# Reshaping a Helical Minibinder for a MazG-Type Target

The target is the putative catalytic core domain of a MazG nucleoside triphosphate pyrophosphohydrolase. The binder is a 91-residue helical minibinder.

Target sequence: MRFNEYKKYVNNFEKKADFDKTKVPELLEMLQEEINTLKKGKDDKNISDHQLMDITVLILMLANRYDTDLDSEWKKHWVKSKKYLK

Starting binder sequence: SVRETIGKLYFLLFKAFLARLYFGSGAEEMTAKQFRETLASLEGVDEKDKKEMLSYLEQILAAKTEDEAIEIAKKAQKLIRRLIAEVKAKL

Predicted structure:
Amino acid sequence: MRFNEYKKYVNNFEKKADFDKTKVPELLEMLQEEINTLKKGKDDKNISDHQLMDITVLILMLANRYDTDLDSEWKKHWVKSKKYLK
Amino acid sequence: SVRETIGKLYFLLFKAFLARLYFGSGAEEMTAKQFRETLASLEGVDEKDKKEMLSYLEQILAAKTEDEAIEIAKKAQKLIRRLIAEVKAKL
């Protein structure tokens, strides 16, 4: 499964409910709060699993604002890693 | 701050919308729990507006169709944008 497919799914729902109007500074504040919740619940698997998905959703929302090609960025990292893993 | 708390409630409403349409009941329950707890901690907002916000969460979680959930989410967003503007105007 590709990151850009998940990004598109999230963006589609953002547009349907007008959540796509939320600006980058607001999304970063939301992300910080979800990270804070993860820190408080890091030793409770129910909380950590839930927060990791919430954080992932917010990262995908940010990627939609920046128009980031996440699959391309992943491939750039993977190519570099192969070079150094030799 | 009151603004940061309202922002958290806004994201949790979006998450409830996603969870209702595509995620399992476990995600709905955790989102609803976090929303209720965050709303209870919210100060400086009229009780009428807090009740309306909670009503939108309940309606999203009870929605039977995508179109129903969309219409409720739009109403909730409008309320939240107004509340953020009111908090900013007090500064």
């Amino acid at each position: 499964m590709r990151f850009n497919e998940y990004k598109k799914y999230v963006n589609n729902f953002e547009k349907k409910a007008d959540f796509d109007k939320t600006k980058v500074p607001e999304l970063l504040e939301m992300l910080q709060e979800e990270i804070n919740t993860l820190k408080k619940g890091k030793d409770d698997k129910n909380i950590s699993d839930h927060q990791l998905m919430d954080i992932t959703v917010l990262i995908l929302m940010l990627a939609n604002r920046y128009d980031t090609d996440l699959d391309s960025e992943w491939k750039k990292h993977w190519v570099k890693s192969k070079k150094y893993l030799k | 701050s009151v603004r940061e708390t309202i922002g958290k409630l806004y994201f949790l409403l979006f998450k409830a919308f996603l969870a209702r349409l595509y995620f399992g009941s476990g995600a709905e329950e955790m989102t609803a729990k976090q929303f209720r707890e965050t709303l209870a901690s919210l100060e400086g907002v009229d009780e009428k507006d807090k009740k309306e916000m909670l009503s939108y969460l309940e309606q999203i979680l009870a929605a039977k169709t995508e179109d129903e959930a969309i219409e409720i989410a739009k109403k909730a967003q409008k309320l939240i944008r107004r509340l953020i503007a009111e908090v900013k105007a007090k500064l």

The binder's first helix supplied most of the starting interface. Its Tyr10, Phe11 and Phe14 lay against a target surface that included Phe19, Met30 and Leu58, while its Lys15 formed a salt bridge with the target's Asp54. The binder's second helix reached the target's His50 and Gln51, and its fourth helix met Lys16 and Asp18.

Every structure and binding outcome described here was calculated; none was measured at the bench. Each round tested one change on the best design so far.

## Round 1: threonine 31 to lysine

Binder Thr31, on the second helix, made only slight contact with the target's His50. The change was threonine 31 to lysine. With it, the complex was predicted to form far more readily, so it was carried forward.

Lys31 packed against His50, hydrogen-bonded to it and formed a salt bridge with the target's Asp54. The binder also shifted, bringing Tyr10 onto the target's Glu26 and Glu29. The new positive charge beside an acidic residue probably helped.

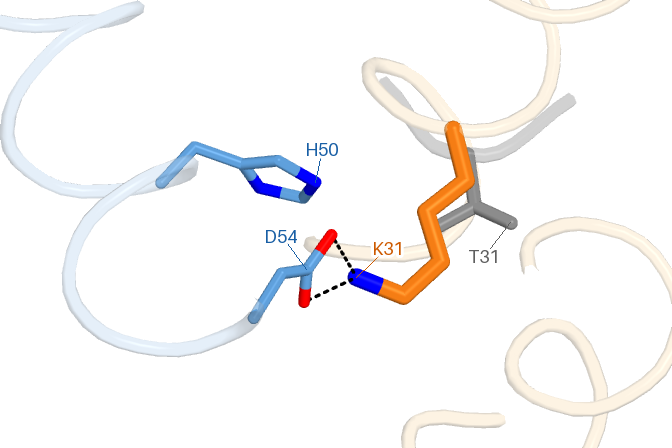
Threonine 31 to lysine, with the old side chain in gray, the new one in orange, and the target's His50 and Asp54 in blue. Dashes in these pictures mark polar contacts in a single prediction; the discussion ignores those that don't recur across predictions.

## Round 2: phenylalanine 11 to arginine

Binder Phe11, on the first helix, packed against the target's Glu33, Glu34 and Thr37. The change was phenylalanine 11 to arginine. The variant's predicted affinity probably sank far below that of the best design so far, and Phe11 stayed.

The model found no reliable placement for Arg11. A positive charge might have been expected to suit those glutamates, so losing the aromatic, nonpolar surface probably cost more than the charge could repay.

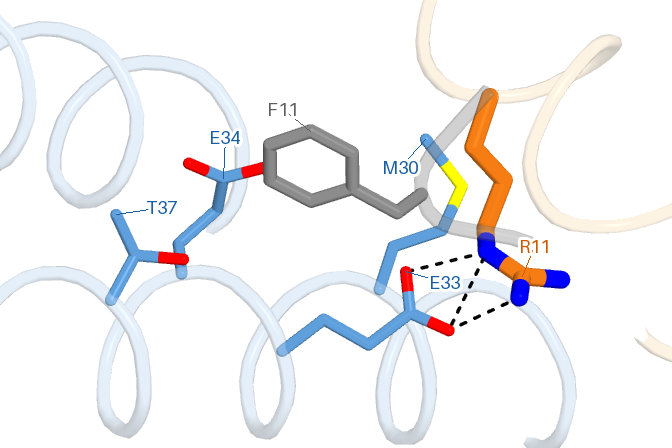
Phenylalanine 11 to arginine, shown with the target's Met30, Glu33, Glu34 and Thr37.

## Round 3: leucine 21 to phenylalanine

Binder Leu21, further along the first helix, packed against the target's Phe13 and Val57. The change was leucine 21 to phenylalanine. Predicted engagement of the target waned greatly, and the change was dropped.

No trustworthy pose emerged for Phe21. Both side chains are nonpolar, so the larger ring may simply have been too big for this spot.

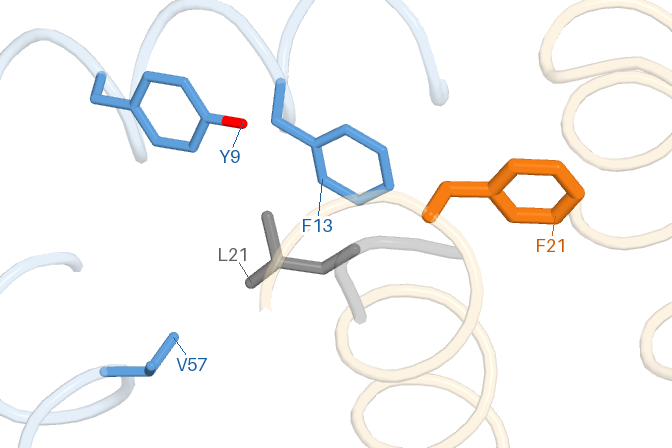
Leucine 21 to phenylalanine, laid onto the earlier design's pose, with the target's Tyr9, Phe13 and Val57.

## Round 4: glycine 7 to arginine

Binder Gly7, near the start of the first helix, came only marginally close to the target's Glu33. The change was glycine 7 to arginine. In this model, it appeared to leave the binder far worse at binding the target, and glycine was kept.

Yet Arg7 gained salt bridges with the target's Glu26 and Glu33 and packed against Glu29 and Met30. The binder shifted, and Tyr10 lost its packing on Glu26 and Glu29, as did Phe11 on Glu33. The bulky newcomer may have gained its contacts at its neighbors' expense.

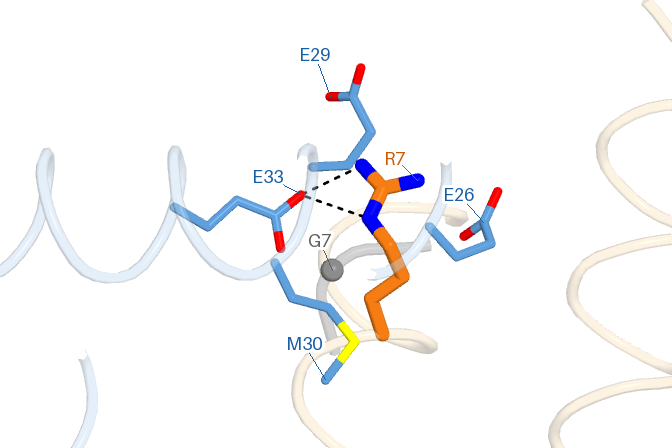
Glycine 7 to arginine, with the old binder laid onto the new pose and the target's Glu26, Glu29, Met30 and Glu33.

## Round 5: arginine 20 to aspartate

Binder Arg20, on the first helix, packed against the target's Phe13. The change was arginine 20 to aspartate. The complex was predicted to form less readily, so arginine remained.

Asp20 still touched Phe13, but elsewhere the binder's Tyr22 lost its packing on the target's Met53, and Gln77 lost a hydrogen bond to the backbone of Ala17. A negative charge was probably a poor match for the aromatic Phe13.

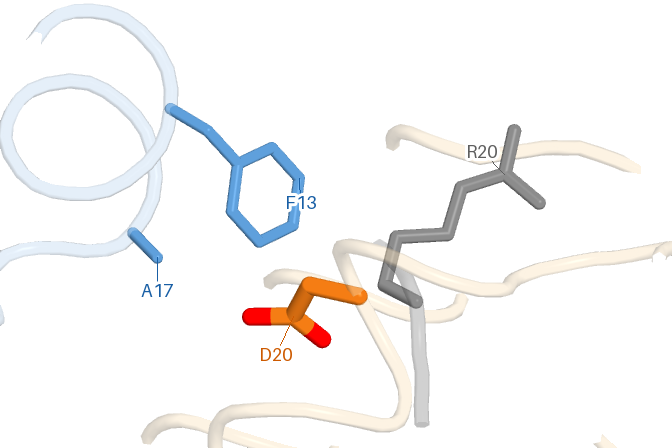
Arginine 20 to aspartate, beside the target's Phe13 and Ala17.

## Round 6: tyrosine 10 to glutamate

Binder Tyr10, on the first helix, packed against the target's Glu26, Glu29 and Met30. The change was tyrosine 10 to glutamate. The variant's predicted affinity probably sank far below that of the best design so far, and tyrosine stayed.

After a shift in pose, Glu10 packed on the target's Phe19 and Met30 and hydrogen-bonded to Thr22. That did not make up for the change, perhaps because it removed an aromatic ring and put a negative charge near acidic residues.

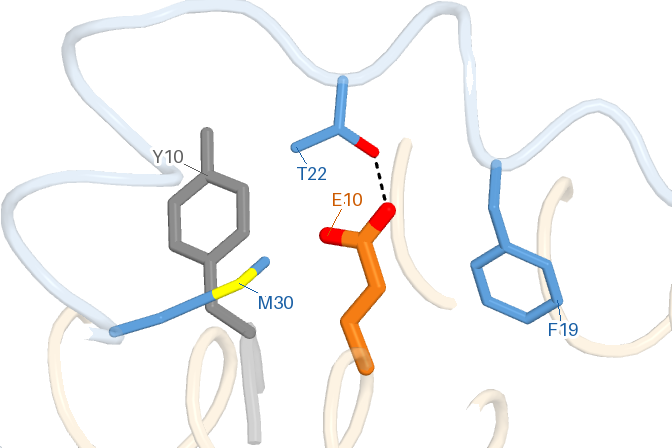
Tyrosine 10 to glutamate, with the old binder laid onto the new pose and the target's Phe19, Thr22 and Met30.

## Round 7: glutamine 34 to asparagine

Binder Gln34, on the second helix, hydrogen-bonded to the target's Gln51. The change was glutamine 34 to asparagine. Predicted engagement of the target waned, and the change was not kept.

Asn34 made only faint contact with His50 and Gln51, and the hydrogen bond was gone. Asparagine has the same polar group on a shorter side chain, so reach was the likely problem. A new salt bridge between binder Asp67 and the target's Lys16 did not compensate.

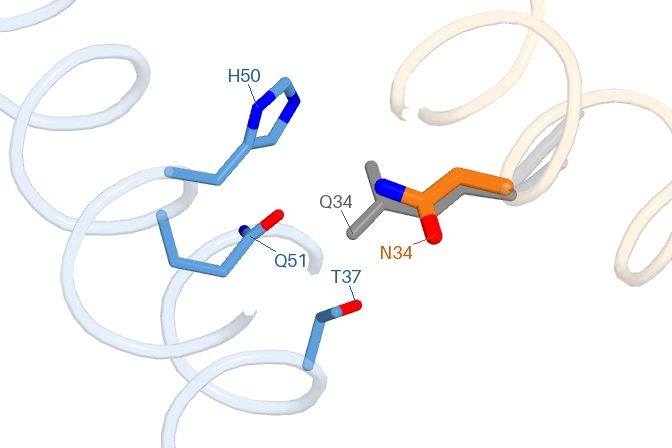
Glutamine 34 to asparagine, near the target's Thr37, His50 and Gln51.

## Round 8: tyrosine 22 to phenylalanine

Binder Tyr22, toward the end of the first helix, packed against the target's Met53. The change was tyrosine 22 to phenylalanine, which removes only a hydroxyl group. In this model, it appeared to leave the binder far worse at binding the target, and tyrosine was retained.

Phe22 kept no lasting contact with the target, and Gln34 lost its hydrogen bond to Gln51. The polar hydroxyl seems to have mattered, though the earlier contacts did not show why.

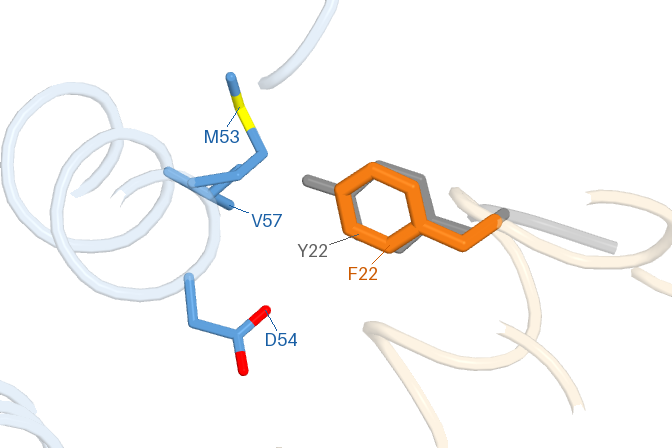
Tyrosine 22 to phenylalanine, with the target's Met53, Asp54 and Val57.

## Round 9: phenylalanine 17 to leucine

Binder Phe17, in the middle of the first helix, packed against the target's Phe13, Glu14, Ala17, Phe19 and Met61. The change was phenylalanine 17 to leucine. The complex was predicted to form far less readily, so phenylalanine stayed.

Leu17 only grazed Ala17. Leucine is also nonpolar, but it is smaller and lacks a ring, which probably left this broad patch poorly covered.

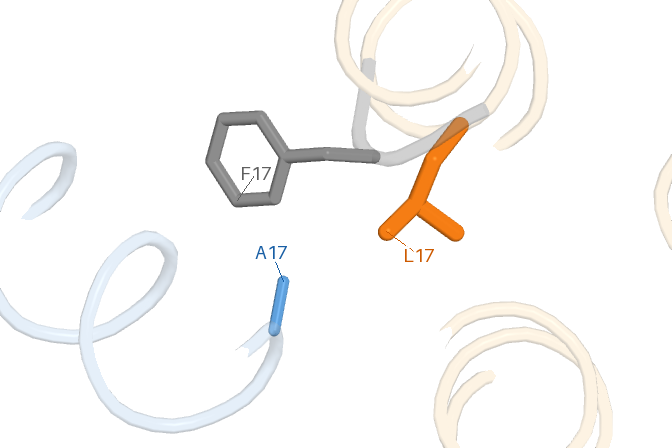
Phenylalanine 17 to leucine, with the old binder laid onto the new pose and the target's Ala17.

## Round 10: tyrosine 10 to lysine

This round returned to binder Tyr10, still packed on the target's Glu26, Glu29 and Met30. The change was tyrosine 10 to lysine. The variant's predicted affinity probably sank far below that of the best design so far, and tyrosine again stayed.

Lys10 formed a salt bridge with Glu26, hydrogen-bonded to Thr22 and packed on Phe19, Thr22 and Met30. Glutamate and lysine carry opposite charges, yet both did badly here, which suggests that the aromatic ring was what counted.

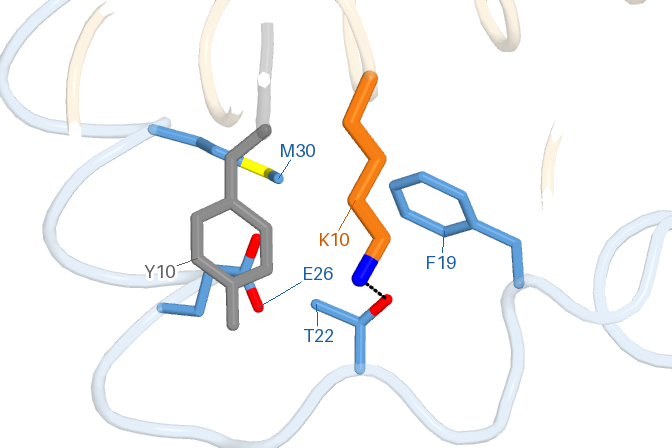
Tyrosine 10 to lysine, with the old binder laid onto the new pose and the target's Phe19, Thr22, Glu26 and Met30.

## Round 11: arginine 81 to tyrosine

Binder Arg81, on the fourth helix, hydrogen-bonded to the target's Thr22 and formed a salt bridge with Glu26. The change was arginine 81 to tyrosine. Predicted engagement of the target waned, and arginine was kept.

Tyr81 preserved the hydrogen bond to Thr22 but, being uncharged, could not form the salt bridge. That loss is the likeliest reason for the decline.

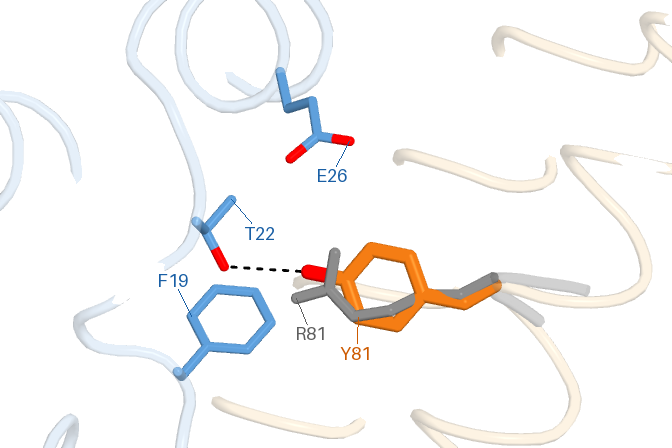
Arginine 81 to tyrosine, with the target's Phe19, Thr22 and Glu26.

## Round 12: lysine 15 to arginine

Binder Lys15, on the first helix, formed salt bridges with the target's Glu34 and Asp54 and hydrogen-bonded to Gln51. The change was lysine 15 to arginine. In this model, it appeared to leave the binder far worse at binding the target, and lysine remained.

Arg15 had no dependable pose. The positive charge was conserved, so charge alone cannot account for the result, and the contacts offer no further explanation.

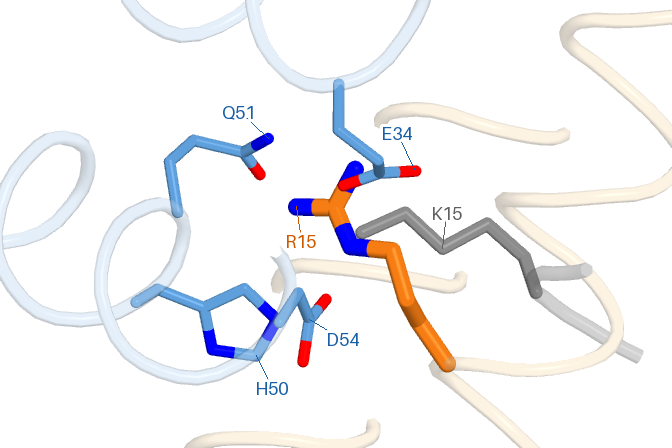
Lysine 15 to arginine, laid onto the earlier design's pose, with the target's Glu34, His50, Gln51 and Asp54.

## Round 13: isoleucine 70 to alanine

Binder Ile70, on the fourth helix, packed against the target's Lys16. The change was isoleucine 70 to alanine. The complex was predicted to form less readily, so isoleucine stayed.

Ala70 held no steady contact with the target, and binder Lys74 lost its packing on Asp18. The smaller side chain probably left a gap at this edge of the interface.

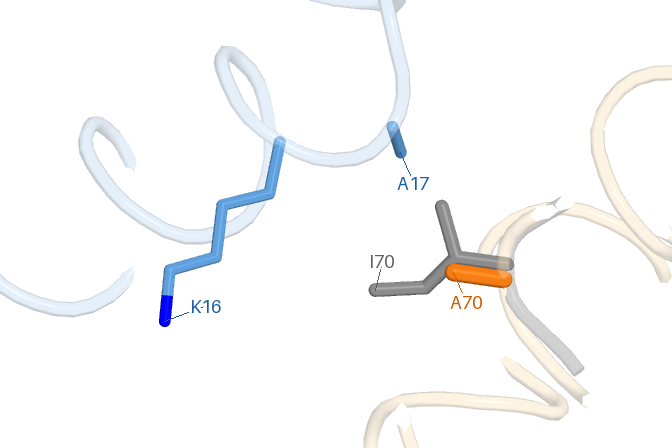
Isoleucine 70 to alanine, with the target's Lys16 and Ala17.

## Round 14: lysine 31 to glutamate

Binder Lys31, introduced in Round 1, touched the target's His50 and formed a salt bridge with Asp54. The change was lysine 31 to glutamate. The variant's predicted affinity probably sank far below that of the best design so far, and lysine was kept.

The model could not place Glu31 convincingly. Reversing the charge would be expected to replace attraction to Asp54 with repulsion.

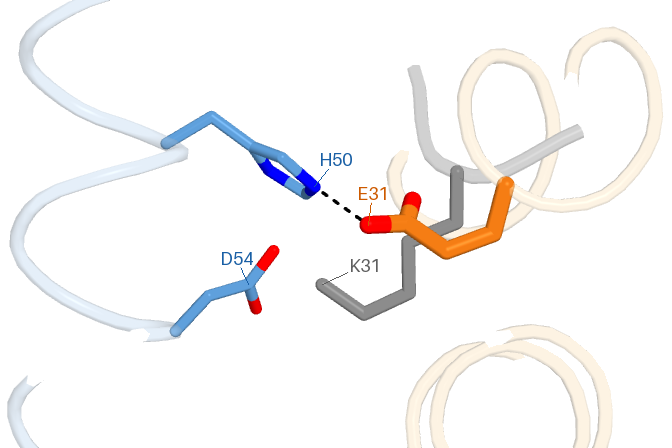
Lysine 31 to glutamate, with the target's His50 and Asp54.

## Round 15: lysine 15 to tryptophan

Binder Lys15 still held its salt bridges to the target's Glu34 and Asp54 and its hydrogen bond to Gln51. The change was lysine 15 to tryptophan. Predicted engagement of the target waned, and the change was rejected.

Trp15 made no lasting contact with the target. Binder Lys31 gained a hydrogen bond to Gln51, but an uncharged ring at position 15 could not replace the lost salt bridges, a likely cause of the decline.

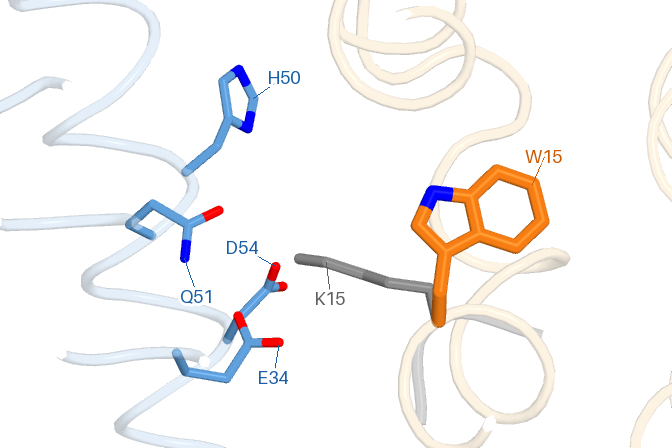
Lysine 15 to tryptophan, with the target's Glu34, His50, Gln51 and Asp54.

## Round 16: glutamine 34 to isoleucine

Binder Gln34 was again the starting point, with its hydrogen bond to the target's Gln51. The change was glutamine 34 to isoleucine. In this model, it appeared to leave the binder worse at binding the target, and glutamine stayed.

Ile34 brushed Thr37, His50 and Gln51 without settling on any of them. A nonpolar side chain cannot form the lost hydrogen bond, which probably explains the setback.

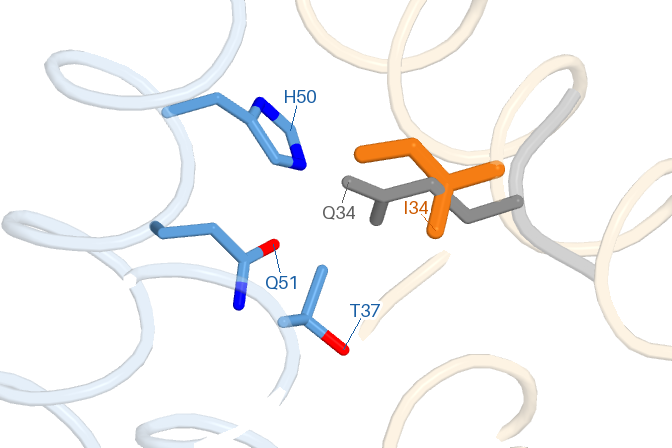
Glutamine 34 to isoleucine, with the target's Thr37, His50 and Gln51.

## Round 17: arginine 20 to lysine

Binder Arg20 packed against the target's Phe13. The change was arginine 20 to lysine. The complex was predicted to form about as readily as before, so the best design so far was left as it was, with arginine in place.

Lys20 kept the packing on Phe13. Both side chains are long and positively charged, which fits the near-identical result.

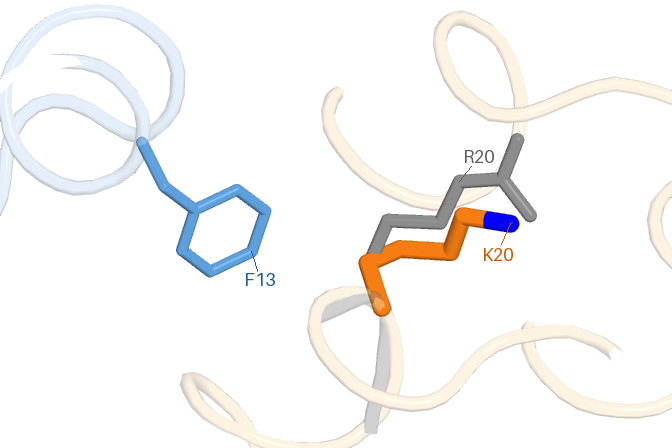
Arginine 20 to lysine, beside the target's Phe13.

## Round 18: arginine 20 to alanine

The same binder residue, Arg20, was tested once more against the target's Phe13. The change was arginine 20 to alanine. The variant's predicted affinity probably rose above that of the best design so far, and alanine was carried forward alongside Lys31.

Ala20 still packed on Phe13. Binder Phe14 and Leu18 gained packing on the target's Val57, although Tyr22 lost its contact with Met53. A small, nonpolar side chain probably suited this spot better than a charged one.

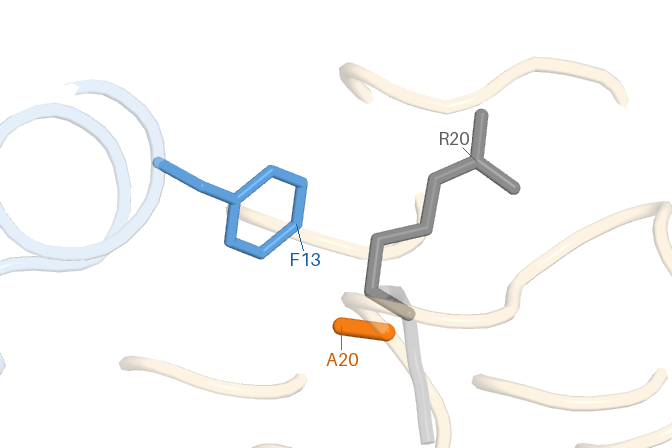
Arginine 20 to alanine, beside the target's Phe13.

## The best design overall

The best design overall came from Round 18. It combined lysine 31 with alanine 20, and its binding was predicted to be far better than that of the starting binder.

Final binder sequence: SVRETIGKLYFLLFKAFLAALYFGSGAEEMKAKQFRETLASLEGVDEKDKKEMLSYLEQILAAKTEDEAIEIAKKAQKLIRRLIAEVKAKL

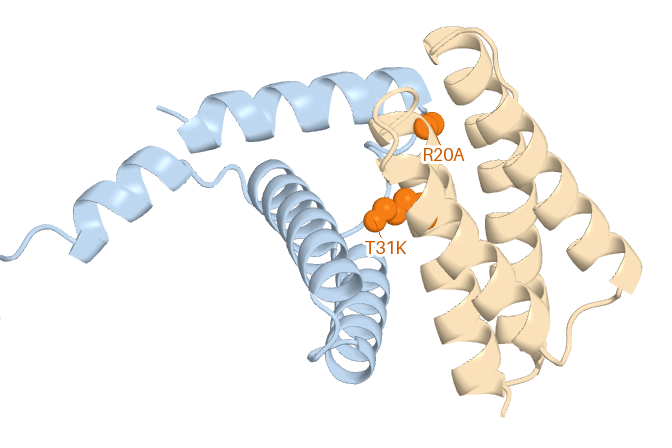
The whole final complex, with the target in pale blue, the binder in pale orange, and the side chains that differ from the start as orange spheres.

## What this target wants from a binder

The predictions favor a first helix with a nonpolar, largely aromatic face. Tyr10, Phe11 and Phe17 each lost heavily when replaced by the side chains tried, and charge did not rescue position 10 or 11. Leu21 favored its original size over a larger ring, and Tyr22 favored keeping its hydroxyl, for reasons that remain unclear.

Around the target's Asp54, the predictions favor positive charge: lysine at 31, and lysine specifically at 15, where even arginine fared badly. Position 34 favors glutamine, long and polar enough to reach the target's Gln51. On the fourth helix, Arg81 suits the target's Glu26, and Ile70 fills space beside Lys16.

Beside the target's Phe13, position 20 favors small, nonpolar alanine; arginine and lysine were about equal, and aspartate was worse. The predictions advise against negative charge at positions 10, 20 and 31, and against bulk at Gly7, even when it brings new salt bridges. A new contact is worth having only if the rest of the interface can accommodate it.